The target is a DUF4262 domain-containing protein from Branchiibius.

Target sequence: MARMTRESWRRQRDSDLRAKIRRYGYTVLHIGGGCDDPACTEPHSPLSEQFGYTVGLTEHGHPELLVSGLVALDSYRLLNNLGHNIVDHGDRLRPGELIDFGGFGIGAVVEIEDSSRQLTVANEFYRVPYRLPIAALRVVVAGSDRFN

Starting antibody Fv, numbered sequentially along each chain: VH: QVQLQQSDAELVKPGASVKISCKASGYDITYYRMHWVKQKPEQGLEWIGYIIPYDGSTKYNEKFKGKATLTADKSSSTAYMQLNSLTSEDSAVYFCKMGATAYWGQGTTLTVSS VL: DIVMTQSQKFMSTSLGNRVSVTCKASQNVNNFLAWFQQKPGQSPKTLIYSASIRASGVPDRFTGSGSGTDFTLTINNVQSEDLAEYFCQQSSDLTLTFGGGTKLEIK

Predicted starting complex, target first:
Amino acid sequence: MARMTRESWRRQRDSDLRAKIRRYGYTVLHIGGGCDDPACTEPHSPLSEQFGYTVGLTEHGHPELLVSGLVALDSYRLLNNLGHNIVDHGDRLRPGELIDFGGFGIGAVVEIEDSSRQLTVANEFYRVPYRLPIAALRVVVAGSDRFN
Amino acid sequence: QVQLQQSDAELVKPGASVKISCKASGYDITYYRMHWVKQKPEQGLEWIGYIIPYDGSTKYNEKFKGKATLTADKSSSTAYMQLNSLTSEDSAVYFCKMGATAYWGQGTTLTVSS
Amino acid sequence: DIVMTQSQKFMSTSLGNRVSVTCKASQNVNNFLAWFQQKPGQSPKTLIYSASIRASGVPDRFTGSGSGTDFTLTINNVQSEDLAEYFCQQSSDLTLTFGGGTKLEIK
């Protein structure tokens, strides 16, 4: 049977996202980890090209968060911890501060100049016409091999 | 700087209704769920439910469905909880709270007495 | 539903001692566990969130540990102002469940 049309699939996706955001305050997507579902088009990418990001923190007055180079489980674990702290406690992550990410070590956040390149679902969901891409921060963990 | 100011203590008769207010200041009320919690003397804390002030959507502890009604007014930054058909079992201190762990209101004591 | 259990209802200690308050969840709550302090006649105050993160202004003699189902609040160098009830709360499923509380007495 033919797959859902692109527009129909996007409507179902956005409906599912709204339900999760209403229920949990945000959700986490992981890109490049692959999938077994025939309807899933996610590529299986090398770990260095995988990333996860949040959808929903925008509604809490906070930039979305993105982390690169982690397996899906670790992306979910890290971003869920941060997302819960933001939505449940009111934490704010700011560039220029050292942050203790617990088991992920000491790190920081950095502004993402063009969030539309990676946070495509979040931008399709929130971006207002005539406006810049949504605000987003890259989470950089101090133990990663990409930062000293 | 965040403050949740609740309405004054209430003394009411059985069968009445009461509406407790929680005025938020120091943050945008639409960014966080507002939870409500019941505390009886020598008893634990019970979660009543939450409201998402942005769109008015709610979730209730099943025990409090029909007893409590949560509303919010974005323009006045105020959340409300109405308690209906009051009995002596509803006598308690009621708290509003911002999110799961951020801030607590000062509490509103409700006494239901014949 | 998730049940939170604090098996120690009362604890007694002396100034300067170390005490530990325990909290057990009936199922995995990851690290979405908070500790609150409530002094007589006051509203609760957040001490610890996310199992181990101290809230702003909380002295570092308060520490939280654990994950999953077993959690501990440790108070080092107990002070007279620590006379309070301590309770845990889980929020892993966006509904809140509270432990029954532990009252700390200072001899």

All structures and outcomes here are computed predictions, not measurements.

Q: Do light Y49Q and light S91N reduce affinity for the target?

A: Yes, predicted affinity falls sharply. Light Tyr49, a framework residue, lies against target Asn85, His89 and Asp91 and hydrogen-bonds to Asp91, while light Ser91 only grazes target Asp88. The variant has no reliable bound structure. Losing the tyrosine ring is the likelier cause, though the mutations are not tested separately. The start remains the working design.

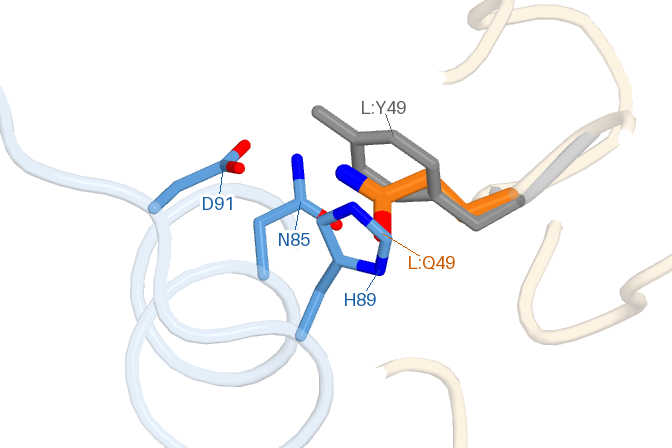
Light Y49Q is overlaid on the earlier pose near target Asn85, His89 and Asp91, with the old side chain gray, the new one orange and target residues blue. Dashes in these pictures mark polar contacts in a single prediction; the description keeps to bonds found in a majority of the models.

Q: With heavy M34I and light L94G, would the antibody hold on more firmly?

A: Yes, a firmer hold is predicted. Heavy position 34 makes no consistent target contact before or after. Light Leu94 in CDR-L3 rests on target Tyr24, whereas glycine only brushes it and Arg23. Meanwhile, heavy Arg33 gains a hydrogen bond to the backbone of target Arg23, and the light Asp93 backbone also bonds to that residue. Flexible glycine may let the loop settle differently, or isoleucine may act indirectly. Both mutations join the working design.

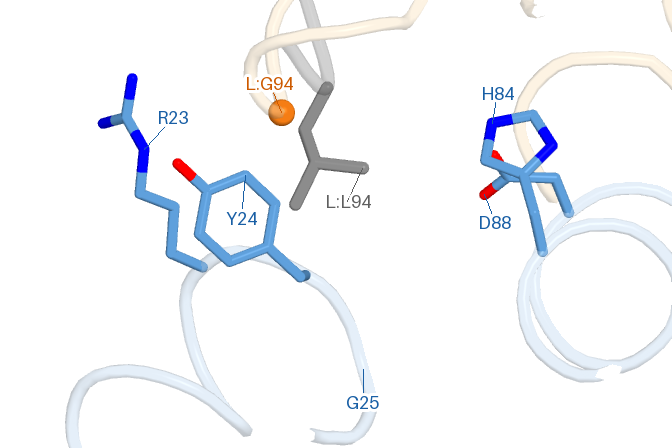
Light L94G is shown with target Arg23, Tyr24 and Gly25.

Q: Which binds more tightly, the working design or a variant with light Y49K and light I53L?

A: The working design, by a wide predicted margin. The variant cannot be placed confidently on the target. Lysine could in principle pair with target Asp91, but it lacks the flat ring that covers target Asn85 and His89. Light Ile53 only skims Asn85, so it has less contact to lose.

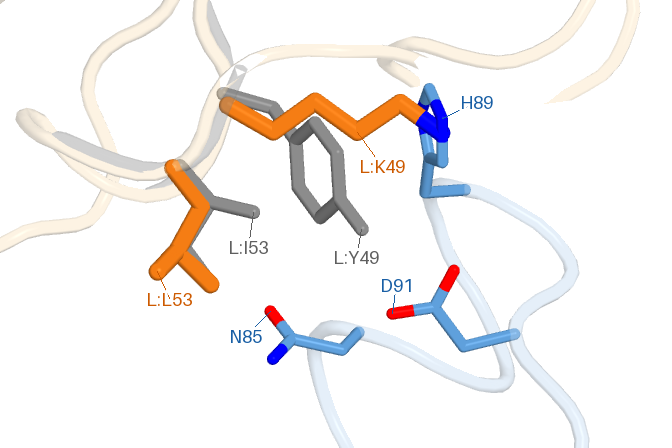
Light Y49K and I53L are overlaid on the earlier pose beside target Asn85, His89 and Asp91.

Q: Do light Y49N and light I53H weaken binding?

A: Yes, severely in the prediction, and no dependable pose emerges. Asparagine can form hydrogen bonds, but is probably too short to replace tyrosine across target Asn85, His89 and Asp91. The new histidine, at a position bordering Asn85, may share the blame.

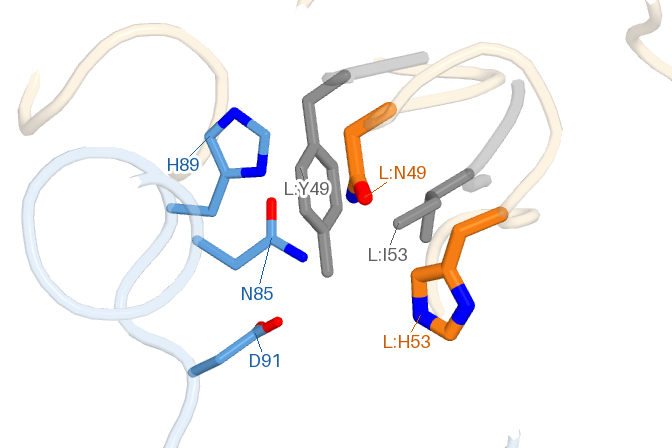
Light Y49N and I53H appear with target Asn85, His89 and Asp91.

Q: Is heavy Y31R with light F32Y helpful, harmful or neutral?

A: It is predicted to hurt. Heavy Arg31 in CDR-H1 keeps the tyrosine's contact with target His60 and Gly61, and its backbone adds a hydrogen bond to His60. Light Tyr32 leans on target His84, just as phenylalanine does. These contacts do not explain the loss, and the pair is dropped.

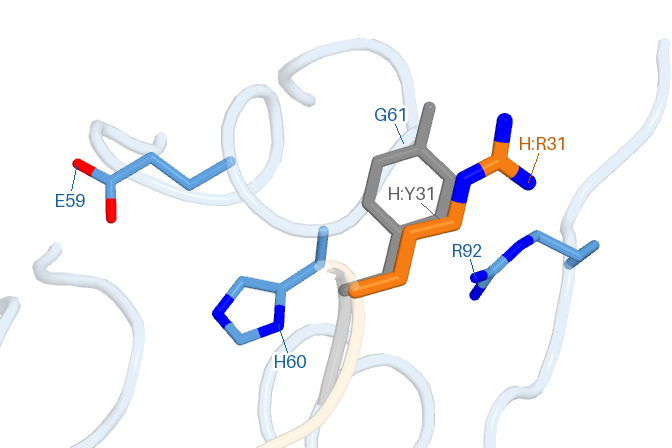
Heavy Y31R is shown beside target Glu59, His60 and Gly61.

Q: Do heavy I52L and heavy A102S make the antibody stickier?

A: No, it is modelled as about equally sticky. Heavy Ser102 keeps alanine's contact with target His89 and adds a hydrogen bond to its backbone, while heavy residue 52 shifts from target Arg22 to His60. Heavy Tyr32 also picks up target Arg92. However, heavy Arg33 loses its bond to target Arg23, and heavy Asp55 gives up a salt bridge with target Arg22 and approaches the like-charged Glu59. Gains and losses plausibly cancel, and the working design stays.

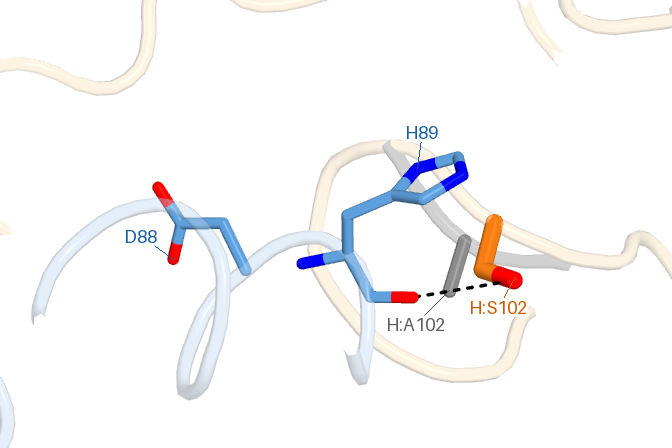
Heavy A102S appears with target Asp88 and His89.

Q: Do light F32Y and light S92I lower affinity?

A: No, computed affinity rises. Light residue 32 in CDR-L1 still sits against target His84, and light residue 92 still only grazes target Tyr24. The contacts change nearby: light Ser50 gains a hydrogen bond to target His84, and light Asp93 trades its backbone bond to target Arg23 for a salt bridge. Small loop adjustments may align these polar partners better. Neither mutation can be credited alone, and both enter the working design.

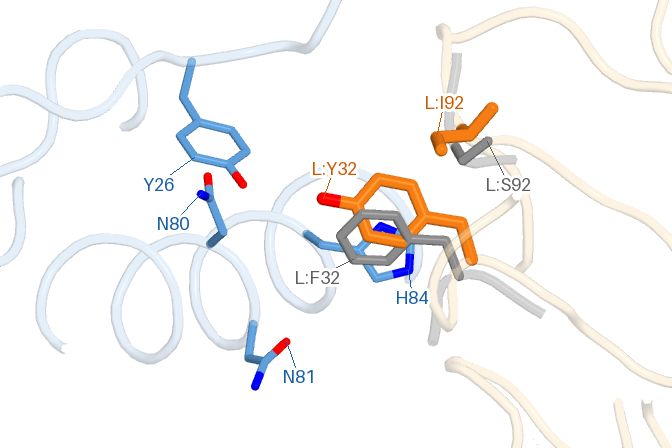
Light F32Y and S92I are shown with target Tyr26, Asn80, Asn81 and His84.

Q: Would light Y49L and light G94I give a firmer hold?

A: No, the predicted hold is far weaker, with no trustworthy pose. Leucine is hydrophobic but has neither tyrosine's ring nor a hydroxyl for target Asp91. Isoleucine may also crowd or stiffen the loop where light Gly94 brushes target Arg23.

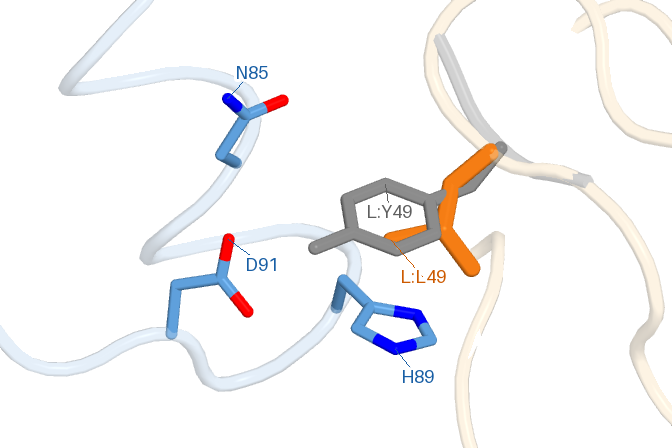
Light Y49L is laid onto the earlier pose near target Asn85, His89 and Asp91.

Q: Compare heavy Y54D plus heavy A100L with the working design: which binds more tightly?

A: The working design is predicted to bind far more tightly. Heavy Ala100 in CDR-H3 nestles against target Asp88, their backbones hydrogen-bonded, so leucine may not fit. Heavy Tyr54 rests on target Glu59, where aspartate would bring two negative charges together. Either could explain why the variant finds no convincing placement.

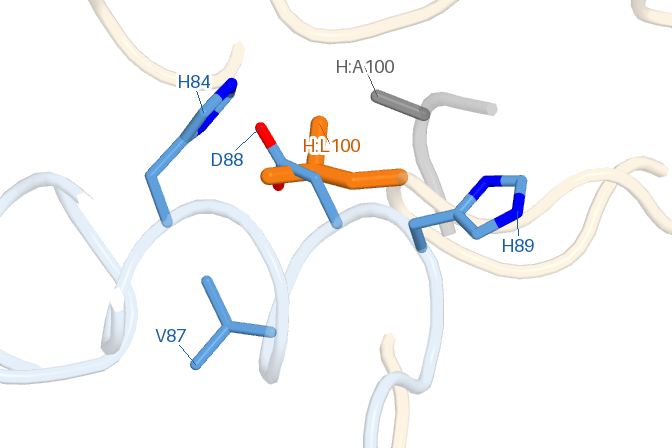
Heavy A100L is laid onto the earlier pose among target His84, Val87, Asp88 and His89.

Q: Do heavy Y32N and heavy S57F weaken binding?

A: Yes, modelled binding is much weaker and the pose uncertain. Heavy Tyr32 covers target Gly90 and hydrogen-bonds to target Arg92, a span that asparagine probably cannot match. Phenylalanine also adds bulk where heavy Ser57 just reaches target Arg22.

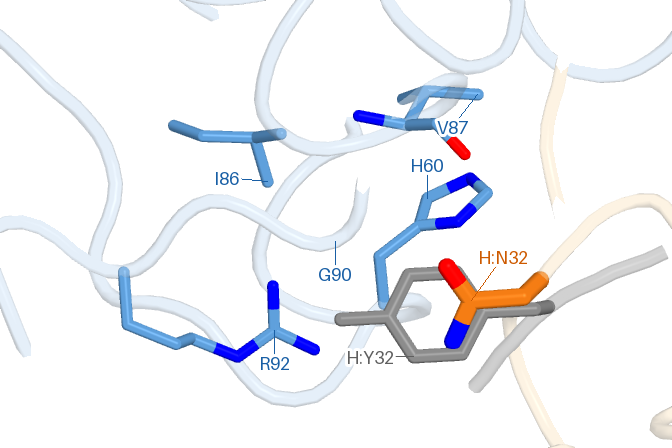
Heavy Y32N appears with target Val87, Gly90 and Arg92.

Q: How does heavy A100Y with heavy A102G rate: helpful, harmful or neutral?

A: Very harmful, according to the prediction, which yields no reliable complex. Like leucine, tyrosine may be too large to allow close backbone pairing with target Asp88. Glycine removes the methyl group of heavy Ala102, which lies against target His89, and may loosen the loop.

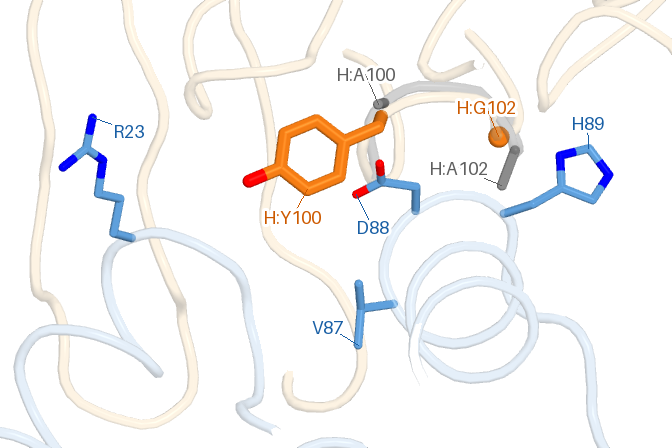
Heavy A100Y and A102G are overlaid on the earlier pose near target Val87, Asp88 and His89.

Q: Do heavy Y31R and heavy Y50P make the antibody stickier?

A: No, it is expected to be far less sticky. Heavy Arg31 again contacts target His60 and Gly61 and adds its backbone bond. Proline, however, loses the hydrogen bond from heavy Tyr50 to the target Arg22 backbone and may distort CDR-H2. Also lost are the heavy Tyr32 bond to target Arg92, the heavy Tyr54 contact with target Glu59, and the light Asp93 salt bridge to target Arg23, which reverts to a backbone bond. This suggests a disturbance across the interface.

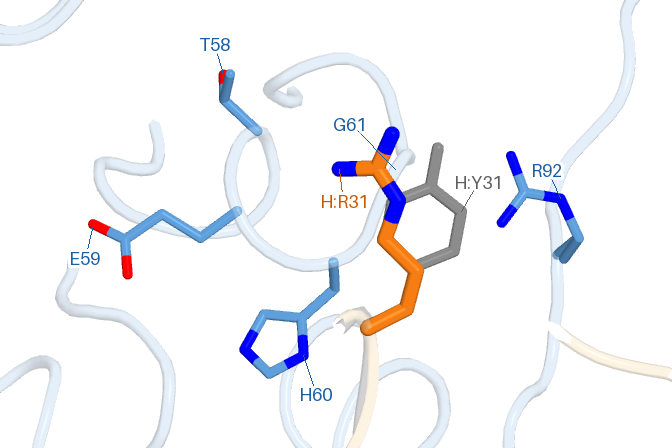
Heavy Y31R is shown with target Glu59, His60, Gly61 and Arg92.

Q: Do heavy Y32Q and light S91T reduce affinity?

A: Yes, predicted affinity drops steeply, and no clear binding mode remains. Glutamine is longer than asparagine but likewise lacks a ring to lay over target Gly90 while reaching Arg92. Threonine's extra methyl could also matter where light Ser91 skims target His84 and Asp88.

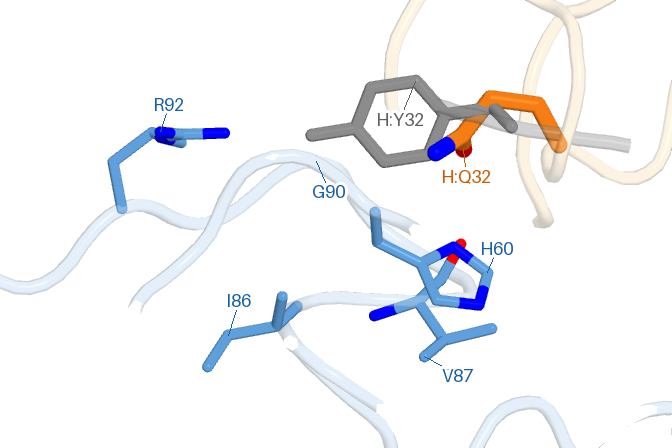
Heavy Y32Q appears beside target Val87, Gly90 and Arg92.

Q: With heavy G99R and light Y49S, would the antibody grip more firmly?

A: No, the computed grip is far weaker, without a credible pose. Heavy Gly99 only brushes target Asp88, and arginine may find no room there despite its complementary charge. Serine retains a hydroxyl but probably cannot carry it to target Asp91 or cover Asn85 and His89.

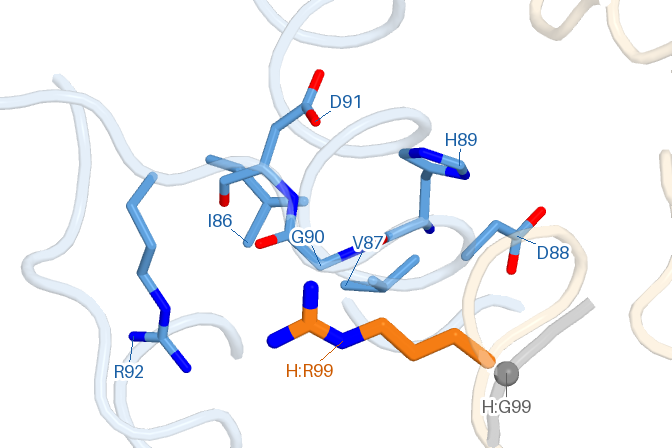
Heavy G99R is laid onto the earlier pose beside target residues Ile86 through Arg92.

The best design overall carries heavy M34I with light F32Y, S92I and L94G. It has a confidently modelled interface and is predicted to bind far better than the start.

Final sequence: VH: QVQLQQSDAELVKPGASVKISCKASGYDITYYRIHWVKQKPEQGLEWIGYIIPYDGSTKYNEKFKGKATLTADKSSSTAYMQLNSLTSEDSAVYFCKMGATAYWGQGTTLTVSS VL: DIVMTQSQKFMSTSLGNRVSVTCKASQNVNNYLAWFQQKPGQSPKTLIYSASIRASGVPDRFTGSGSGTDFTLTINNVQSEDLAEYFCQQSIDGTLTFGGGTKLEIK

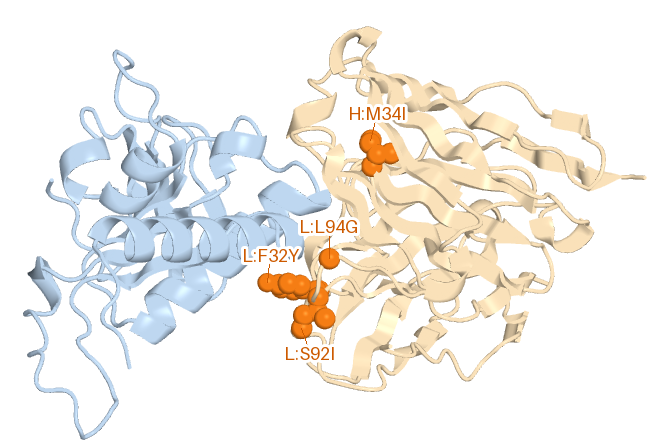
The final complex shows the target in pale blue and the antibody in pale orange, with side chains that differ from the start as orange spheres.

The predictions favor a close fit around the target stretch from His84 to Arg92. Heavy Ala100 and Thr101 pair with the backbone of target Asp88, and the threonine also bonds to target His89. Small side chains appear to suit heavy positions 99, 100 and 102. Tyrosines at light 49 and heavy 32 each supply a broad ring and a hydrogen bond, while an aromatic light residue 32 and polar light Ser50 meet target His84.

At target Arg22 and Arg23, the models favor acidic partners, heavy Asp55 and light Asp93, with heavy Arg33 and Tyr50 bonding to the target backbone. Both improvements coincide with new polar contacts made by unmutated residues, suggesting that the edges of the interface offer room for tuning.

The predictions argue against replacing light Tyr49 or heavy Tyr32, enlarging heavy Gly99 or Ala100, or introducing heavy Arg31, Pro50 or Asp54. Each warning is an inference, because every mutation is tested alongside another.